User: My target is the archaeal large ribosomal subunit protein uL29, and my binder is an antibody Fv. Where do they meet?

Target: MPRLRASDLRGLSMEELRLRLEELREELVKVKAAAATGGSMENPARIGQIKKDIARVLTVMRENELKILRGKEEHA

Starting design: VH: EVQLVESGGGLVQPGGSLRLSCAASGFTFSDYAIHWVRQAPGKGLEWVAVVSPGRDITNYADSVKGRFTISADTSKNTAYLQMNSLRAEDTAVYYCSRDSWIQPGASDYWGQGTLVTVSS VL: DIQMTQSPSSLSASVGDRVTITCRASQDIKILLAWYQQKPGKAPKLLIYSASKLQSGVPSRFSGSRSGTDFTLTISSLQPEDFATYYCQQLGFLTEPSTFGQGTKVEIK

The two are predicted to dock like this:
């Protein structure tokens, strides 16, 4: 499955990123619940892909947070 | 070039069935959700259903639940809308549209539509 | 389901006028609101996404804003090609249904 790319995420605002993160976390819960009910053959691959997408969103959000903090330090 | 082409519209009697196709090209099909949106003659837009094959998600408007089934065949880059138990109020132009990770909450490309007429 | 109440249902305006169209969501939808333009016999065209972001290729006279659950599409100086019907759409997480406003027909006088 194709991965959500960090370069695409860097075009999003922090509010858009938070919404993507919330959606991915809800999907992860849903996919984990389906695996518990008896064996989707694709669940391990999908769980892994969702986790990778979450990690990329969090990385981009942290990059933006660091830019904000550096901006405050420069004006302080 | 991103393209979406609907087909399968036509005239059908009430209670009948019809299957619409949305053939997609110019993008990685499994990365996107495909929506069906309909418009009755002289009326506004009504969201009908969504499929996201890469995210294993389908959903429907209440007005079509139990009668319509959306699906996708990623090997053919095509989404389908199986419409059963058709009623006169299902008469509309049916559009398919694409929803991406990059533009949250929006459909950036639409097909030109296919007309479904439900009439005796 | 989230209802989108769009107003007005129609309006007439002159070339050069500032036009505003509003949508009110029945629940908090954050910024997950899009605006579309549709001309007769054509598919809708995306104008604004994420409540306020201008789609590529759309003239800058179009803008979107949000105050809570109230969303506004503004055309700063109406042009003859802006005769069309405009729709808002809430499209959030795919696990929830999406809905459109009823539409606003803009007639140029």
């Amino acid at each position: 499955m194709p991965r959500l790319r960090a370069s695409d995420l860097r075009g999003l605002s922090m509010e858009e990123l938070r919404l993507r993160l919330e959606e991915l976390r809800e999907e992860l819960v849903k996919v984990k619940a389906a695996a518990a009910t008896g064996g989707s053959m694709e669940n391990p691959a999908r769980i892994g892909q969702i986790k990778k997408d979450i990690a990329r969103v969090l990385t981009v959000m942290r990059e933006n947070e660091l830019k904000i903090l550096r901006g405050k330090e420069e004006h302080a | 070039e991103v393209q979406l082409v609907e087909s399968g519209g036509g005239l059908v009697q009430p209670g009948g069935s019809l299957r619409l196709s949305c053939a997609a090209s110019g993008f990685t099909f499994s990365d996107y959700a495909i929506h069906w949106v309909r418009q009755a003659p002289g009326k506004g837009l009504e969201w009908v259903a969504v499929v996201s094959p890469g995210r294993d998600i389908t959903n429907y408007a209440d007005s079509v639940k139990g009668r319509f089934t959306i699906s996708a065949d990623t090997s053919k880059n095509t989404a389908y809308l199986q419409m059963n138990s058709l009623r006169a109020e299902d008469t509309a132009v049916y559009y398919c549209s694409r929803d991406s990770w990059i533009q949250p909450g929006a459909s950036d490309y639409w097909g030109q539509g296919t007309l479904v007429t439900v009439s005796s | 389901d989230i209802q989108m109440t769009q107003s007005p249902s129609s309006l007439s305006a002159s070339v050069g006028d500032r036009v505003t169209i509003t949508c009110r969501a029945s629940q908090d939808i954050k910024i997950l609101l899009a605006w579309y333009q549709q001309k007769p016999g054509k598919a809708p065209k995306l104008l604004i996404y994420s409540a306020s972001k201008l789609q590529s290729g759309v003239p800058s006279r179009f803008s979107g804003s949000r105050s809570g659950t109230d969303f506004t599409l503004t055309i700063s100086s109406l042009q003859p090609e802006d005769f069309a019907t405009y729709y808002c759409q809430q499209l959030g997480f795919l696990t929830e249904p999406s809905t459109f406003g009823q539409g606003t027909k803009v007639e140029i006088k």

Model: Mainly along a glutamate-rich target helix, from E15 to E27, with further contacts near the N-terminus and at R46. Numbering is sequential along each chain, and binder residues are marked VH or VL. All structures and binding effects here are computed estimates that await experimental testing.

User: How does the first trial, VH D56S, S100D and P104V, look for binding?

Model: Poor; predicted binding deteriorates sharply. Originally, VH D56 forms a salt bridge with target R46, VH S100 grazes target R20, and VH P104 rests against target E16. The variant cannot be placed reliably, so the start remains the working design.

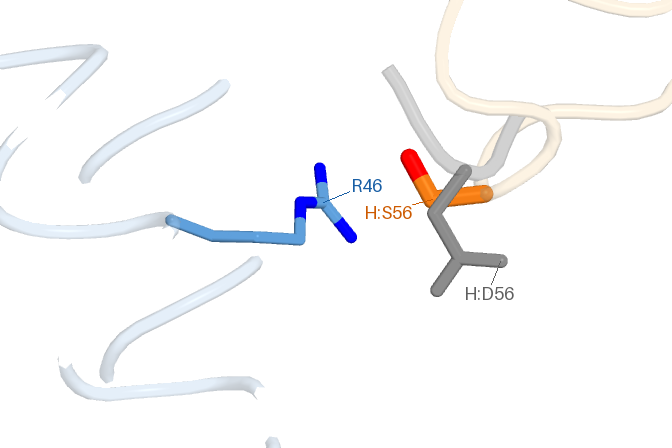
VH D56S overlaid on the earlier pose near target R46, with the old side chain gray, the new orange and target residues blue. The close-ups each come from a single predicted structure, whose polar contacts are dashed; the text follows the consensus of the predictions, so the two can differ.

User: True or false: with VH I57V plus VL S50N and F93L, binding falls below the working design's.

Model: True, it is predicted to bind far less well. VL S50 hydrogen-bonds to target E16, and VL F93 in CDR-L3 lies across target E22, E23 and E26. Leucine may cover that stretch less well than a flat ring.

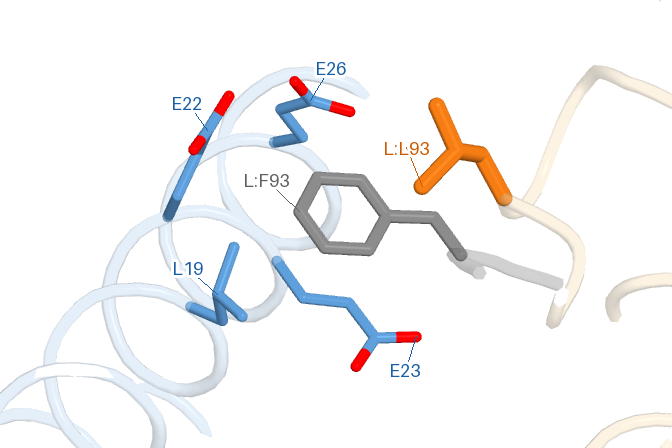
VL F93L overlaid on the earlier pose near target E22, E23 and E26.

User: What affinity change is expected for VH R55Y and Q103A with VL Y49H?

Model: A large decrease. VH R55 in CDR-H2 forms salt bridges with target E23 and E27, which neutral tyrosine cannot replace. That is a plausible cause, since the other positions hardly reach the target.

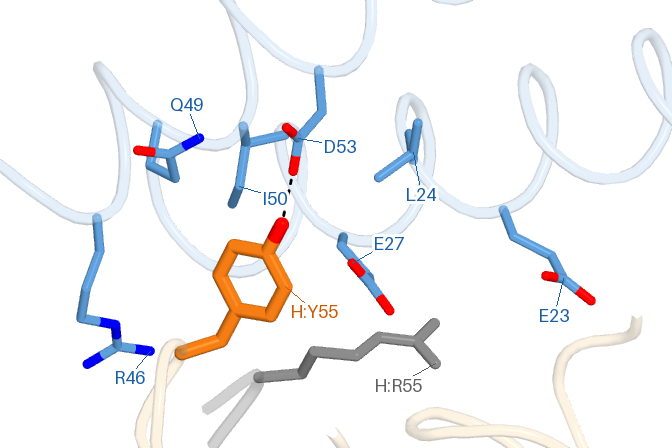
VH R55Y with target E23, E27 and R46.

User: Would VH D31W with VL K53Q raise or lower binding?

Model: Lower it, according to the prediction. VH D31 touches target P2, while VL K53 pairs with target E16. Glutamine gives up that charge attraction, though the substitutions' effects cannot be separated.

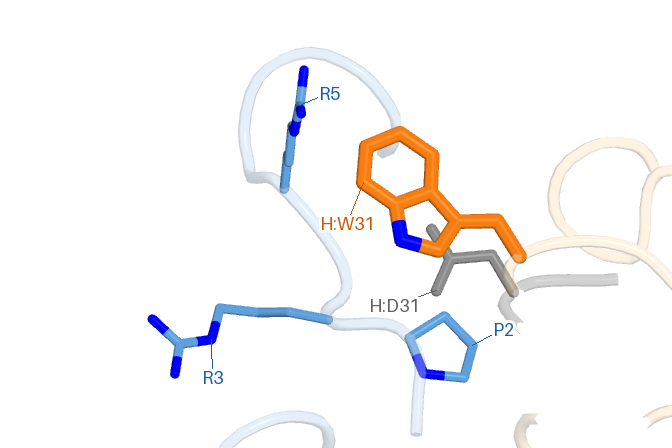
VH D31W with target P2, R3 and R5.

User: Does VH D56E with VL S50Q and K53R leave affinity intact?

Model: No, computed affinity drops steeply. Charges are preserved, but every side chain lengthens. The polar contacts with target R46 and E16 may depend on reach as well as charge.

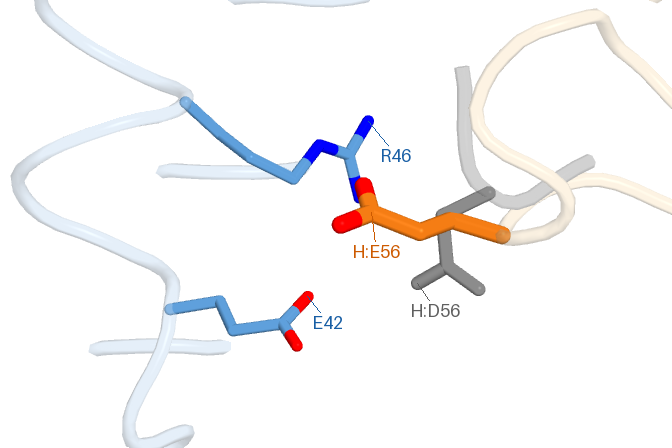
VH D56E superimposed on the earlier pose beside target E42 and R46.

User: How do VL S50N and F93W look?

Model: Poor; modelled binding is much weaker, with no dependable pose. Tryptophan keeps VL 93 aromatic, but its larger ring may fit the target helix badly.

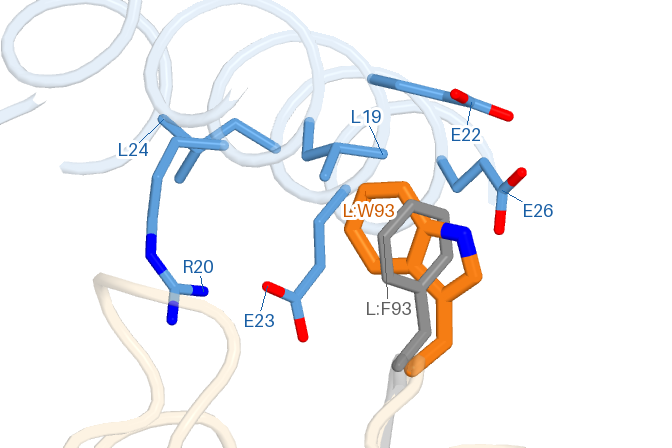
VL F93W overlaid on the earlier pose near target E22, E23 and E26.

User: True or false: VH G54N and D56S with VL F93Y weaken binding.

Model: True, by a wide predicted margin. Serine cannot keep the VH D56 salt bridge to target R46, and the other substitutions add polar bulk near the target. Any of these could contribute.

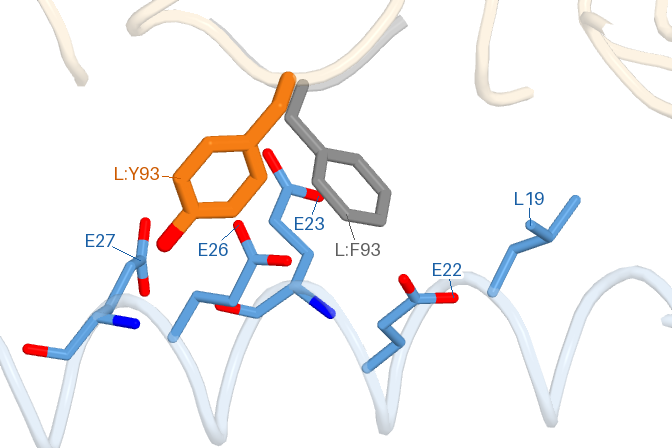
VL F93Y superimposed on the earlier pose beside target E22, E23 and E26.

User: What is the expected affinity change for VH P104G with VL S50N?

Model: None to speak of, so the working design stays. VL N50 retains the hydrogen bond to target E16. VH G104 loses proline's contact with that glutamate, while VH W101 gains a hydrogen bond to target E23, perhaps compensating. VL S50N is thus tolerated, at least in this pairing.

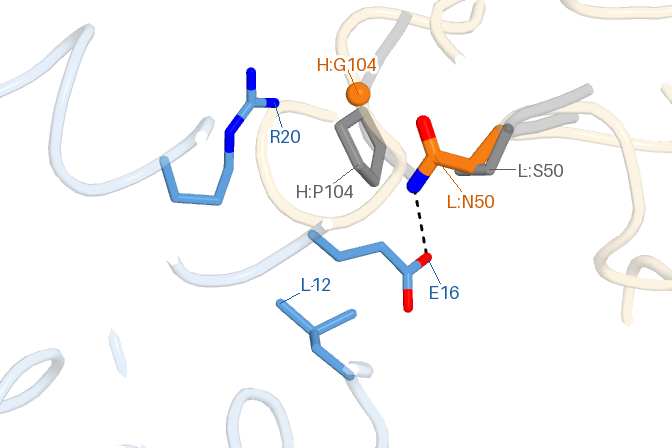
VL S50N and VH P104G with target L12, E16 and R20.

User: Would VH W101F with VL T95N be expected to raise or lower binding?

Model: Lower it greatly, the prediction says. VH W101 in CDR-H3 nestles against target L4, R20 and L24, whereas VL T95 makes no lasting contact. Phenylalanine may be too small to fill that largely nonpolar space.

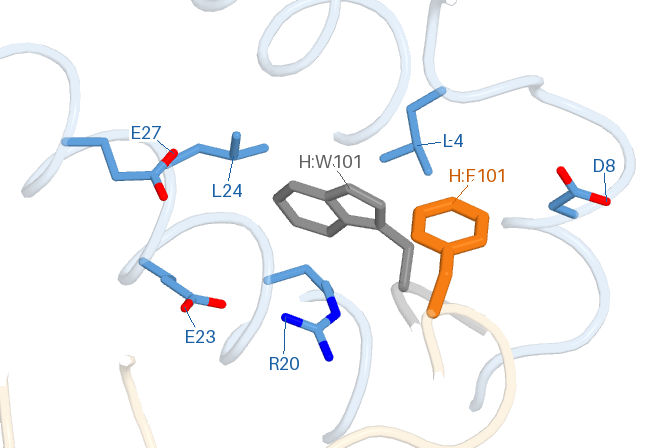
VH W101F overlaid on the earlier pose among target L4, R20 and L24.

User: Do VH D56Q and I102A leave affinity intact?

Model: No, predicted affinity actually increases, and this becomes the working design. VH Q56 loses the salt bridge to target R46, while VH A102 still touches target D8. VH S100 gains a backbone hydrogen bond to target R20, and VH W101 and P104 add contacts with target E23 and L12, respectively. Alanine may let CDR-H3 settle closer, but neither substitution is tested alone.

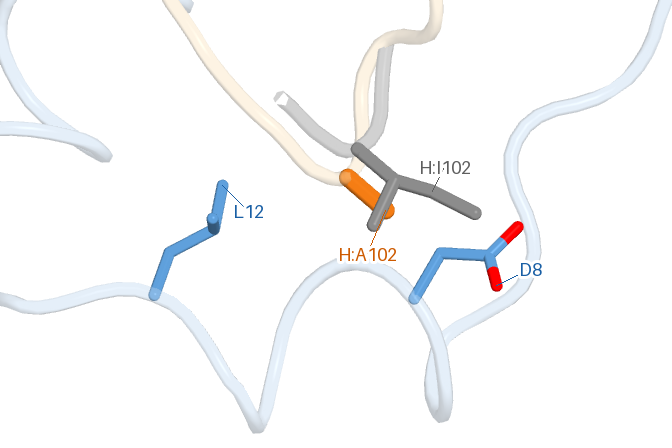
VH I102A with target D8 and L12.

User: How do VH D31F and G54S with VL E96Y look?

Model: Poor; computed binding deteriorates badly. In the working design, VH D31 bonds to the target R3 backbone and pairs with target R5, while the VH G54 backbone bonds to target R46. Phenylalanine cannot make aspartate's polar contacts, and the variant's placement is uncertain.

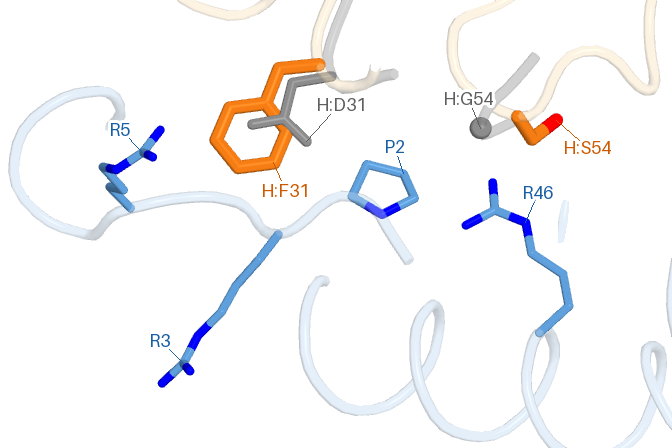
VH D31F and G54S overlaid on the earlier pose near target R3, R5 and R46.

User: True or false: VH R55S and W101R with VL F93W weaken binding.

Model: True, the predicted loss is large. This trial removes the VH R55 salt bridges, puts a charge where VH W101 meets target leucines, and enlarges the ring at VL 93.

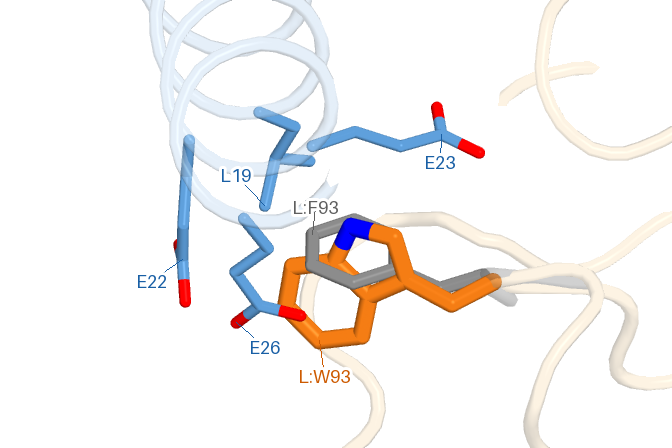
VL F93W superimposed on the earlier pose beside target E22, E23 and E26.

User: What affinity change is expected for VL I31S, S50N and L94F?

Model: A steep decrease. VL I31 in CDR-L1 lies against target E15, E16 and L19. Small, polar serine probably covers that patch poorly, although the accompanying substitutions may matter too.

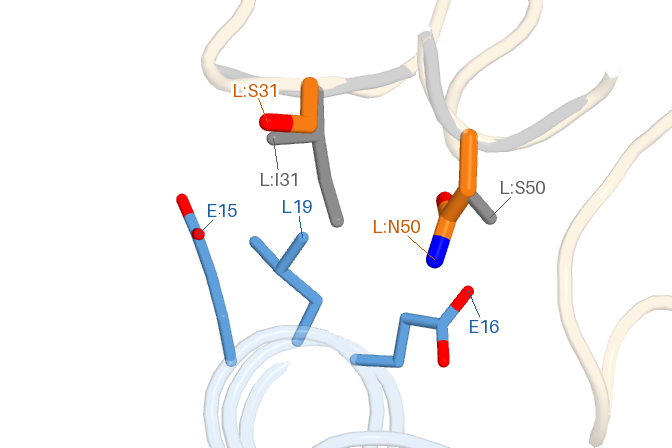
VL I31S and S50N overlaid on the earlier pose near target E15, E16 and L19.

User: Would just VH D31F and G54S raise or lower binding?

Model: Lower it substantially, as modelled. VH F31 touches target L4 but gives up target P2, R3 and R5. VH S54 lacks glycine's backbone bond to target R46, and VH W101 loses contact with target E23. The new packing apparently does not repay the losses.

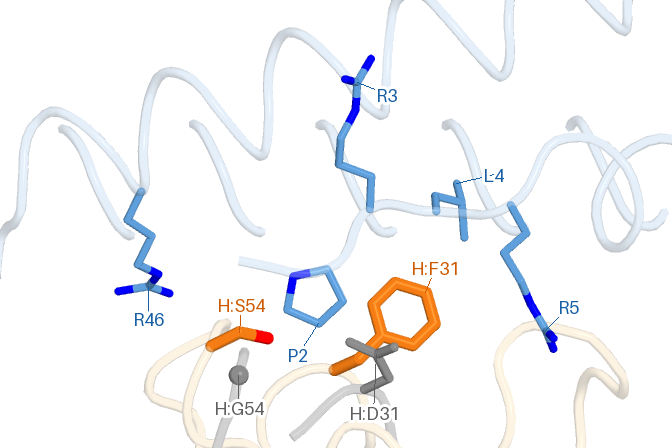
VH D31F and G54S with target P2 through R5 and R46.

User: Does VH G54S with VL E96Y leave affinity intact?

Model: No, predicted affinity falls sharply. Serine may disturb the backbone shape that lets VH G54 bond to target R46. VL E96 has no stable target contact, so its role is unclear.

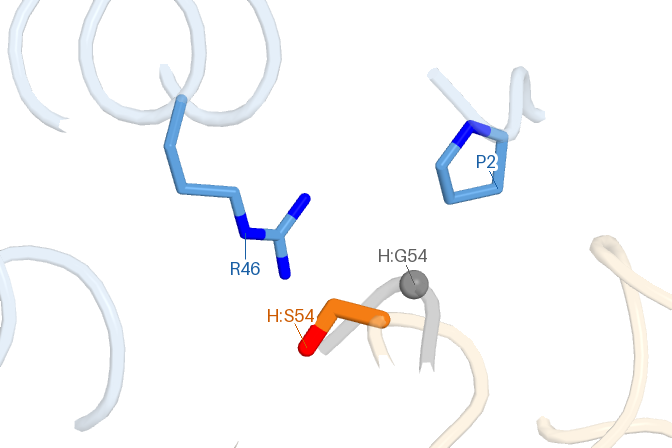
VH G54S superimposed on the earlier pose beside target P2 and R46.

User: How do VL L32A and F93M look?

Model: Poor; binding is expected to be far weaker. VL L32 makes a hydrophobic contact with target L19 that alanine may be too short to keep, and methionine lacks the flat face of VL F93.

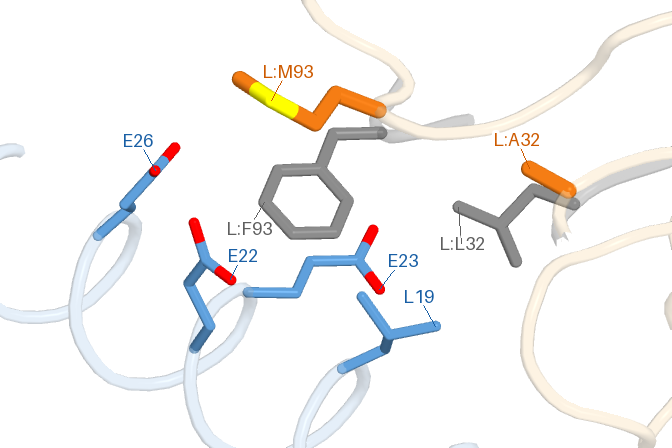
VL F93M and L32A overlaid on the earlier pose near target L19, E22, E23 and E26.

User: True or false: with VH D31F, S52H and G54S, binding falls below the working design's.

Model: False; it is predicted to bind better and becomes the working design. VH F31 trades aspartate's polar bonds for packing along target P2 through R5, and VH S54 meets target M1 and R3. VH S30 and Y32 gain hydrogen bonds to the target's P2 backbone and R5, respectively.

VH D31F and G54S fare badly as a pair, so adding VH S52H makes the difference. The histidine has no steady target contact and may act indirectly, by shaping the loops.

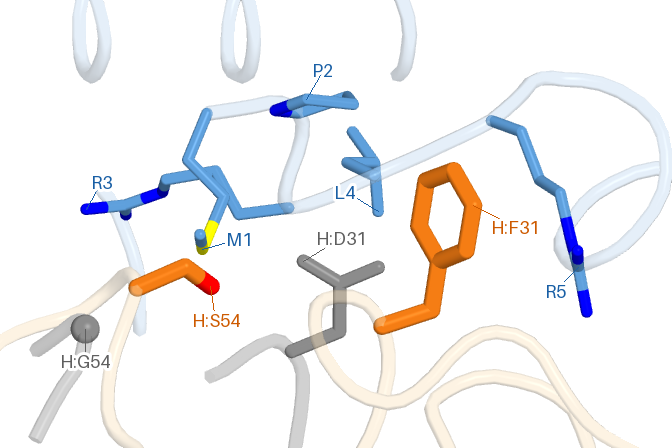
VH D31F and G54S with target M1 through R5.

User: Which design comes out best overall?

Model: The one carrying VH D31F, S52H, G54S, D56Q and I102A. It is predicted to bind far better than the start, with moderate confidence in its interface.

Its sequence: VH: EVQLVESGGGLVQPGGSLRLSCAASGFTFSFYAIHWVRQAPGKGLEWVAVVHPSRQITNYADSVKGRFTISADTSKNTAYLQMNSLRAEDTAVYYCSRDSWAQPGASDYWGQGTLVTVSS VL: DIQMTQSPSSLSASVGDRVTITCRASQDIKILLAWYQQKPGKAPKLLIYSASKLQSGVPSRFSGSRSGTDFTLTISSLQPEDFATYYCQQLGFLTEPSTFGQGTKVEIK

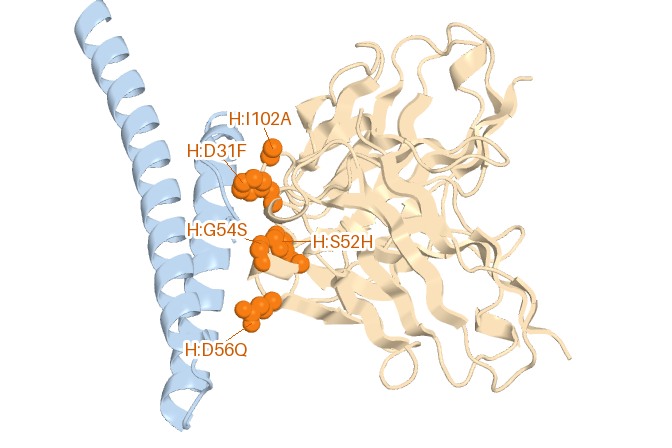
The final complex, with the target pale blue, the binder pale orange and substituted side chains as orange spheres.

User: What does this target want from a binder?

Model: The predictions favor a nonpolar center: tryptophan at VH 101 against target L4, R20 and L24, aliphatic residues at VL 31 and 32 over target L19, and phenylalanine at VL 93 along the helix. Around it, positive VH R55, VL K53 and VL R66 pair with target glutamates, and a small hydrogen-bonding residue at VL 50 meets target E16.

They also favor alanine at VH 102 together with glutamine at VH 56, and VH F31 and S54 against the target's N-terminus when VH H52 accompanies them.

They argue against removing those positive charges, shrinking the central side chains or replacing VL F93, even with another aromatic. Every trial combines substitutions, so these preferences for single positions remain inferences.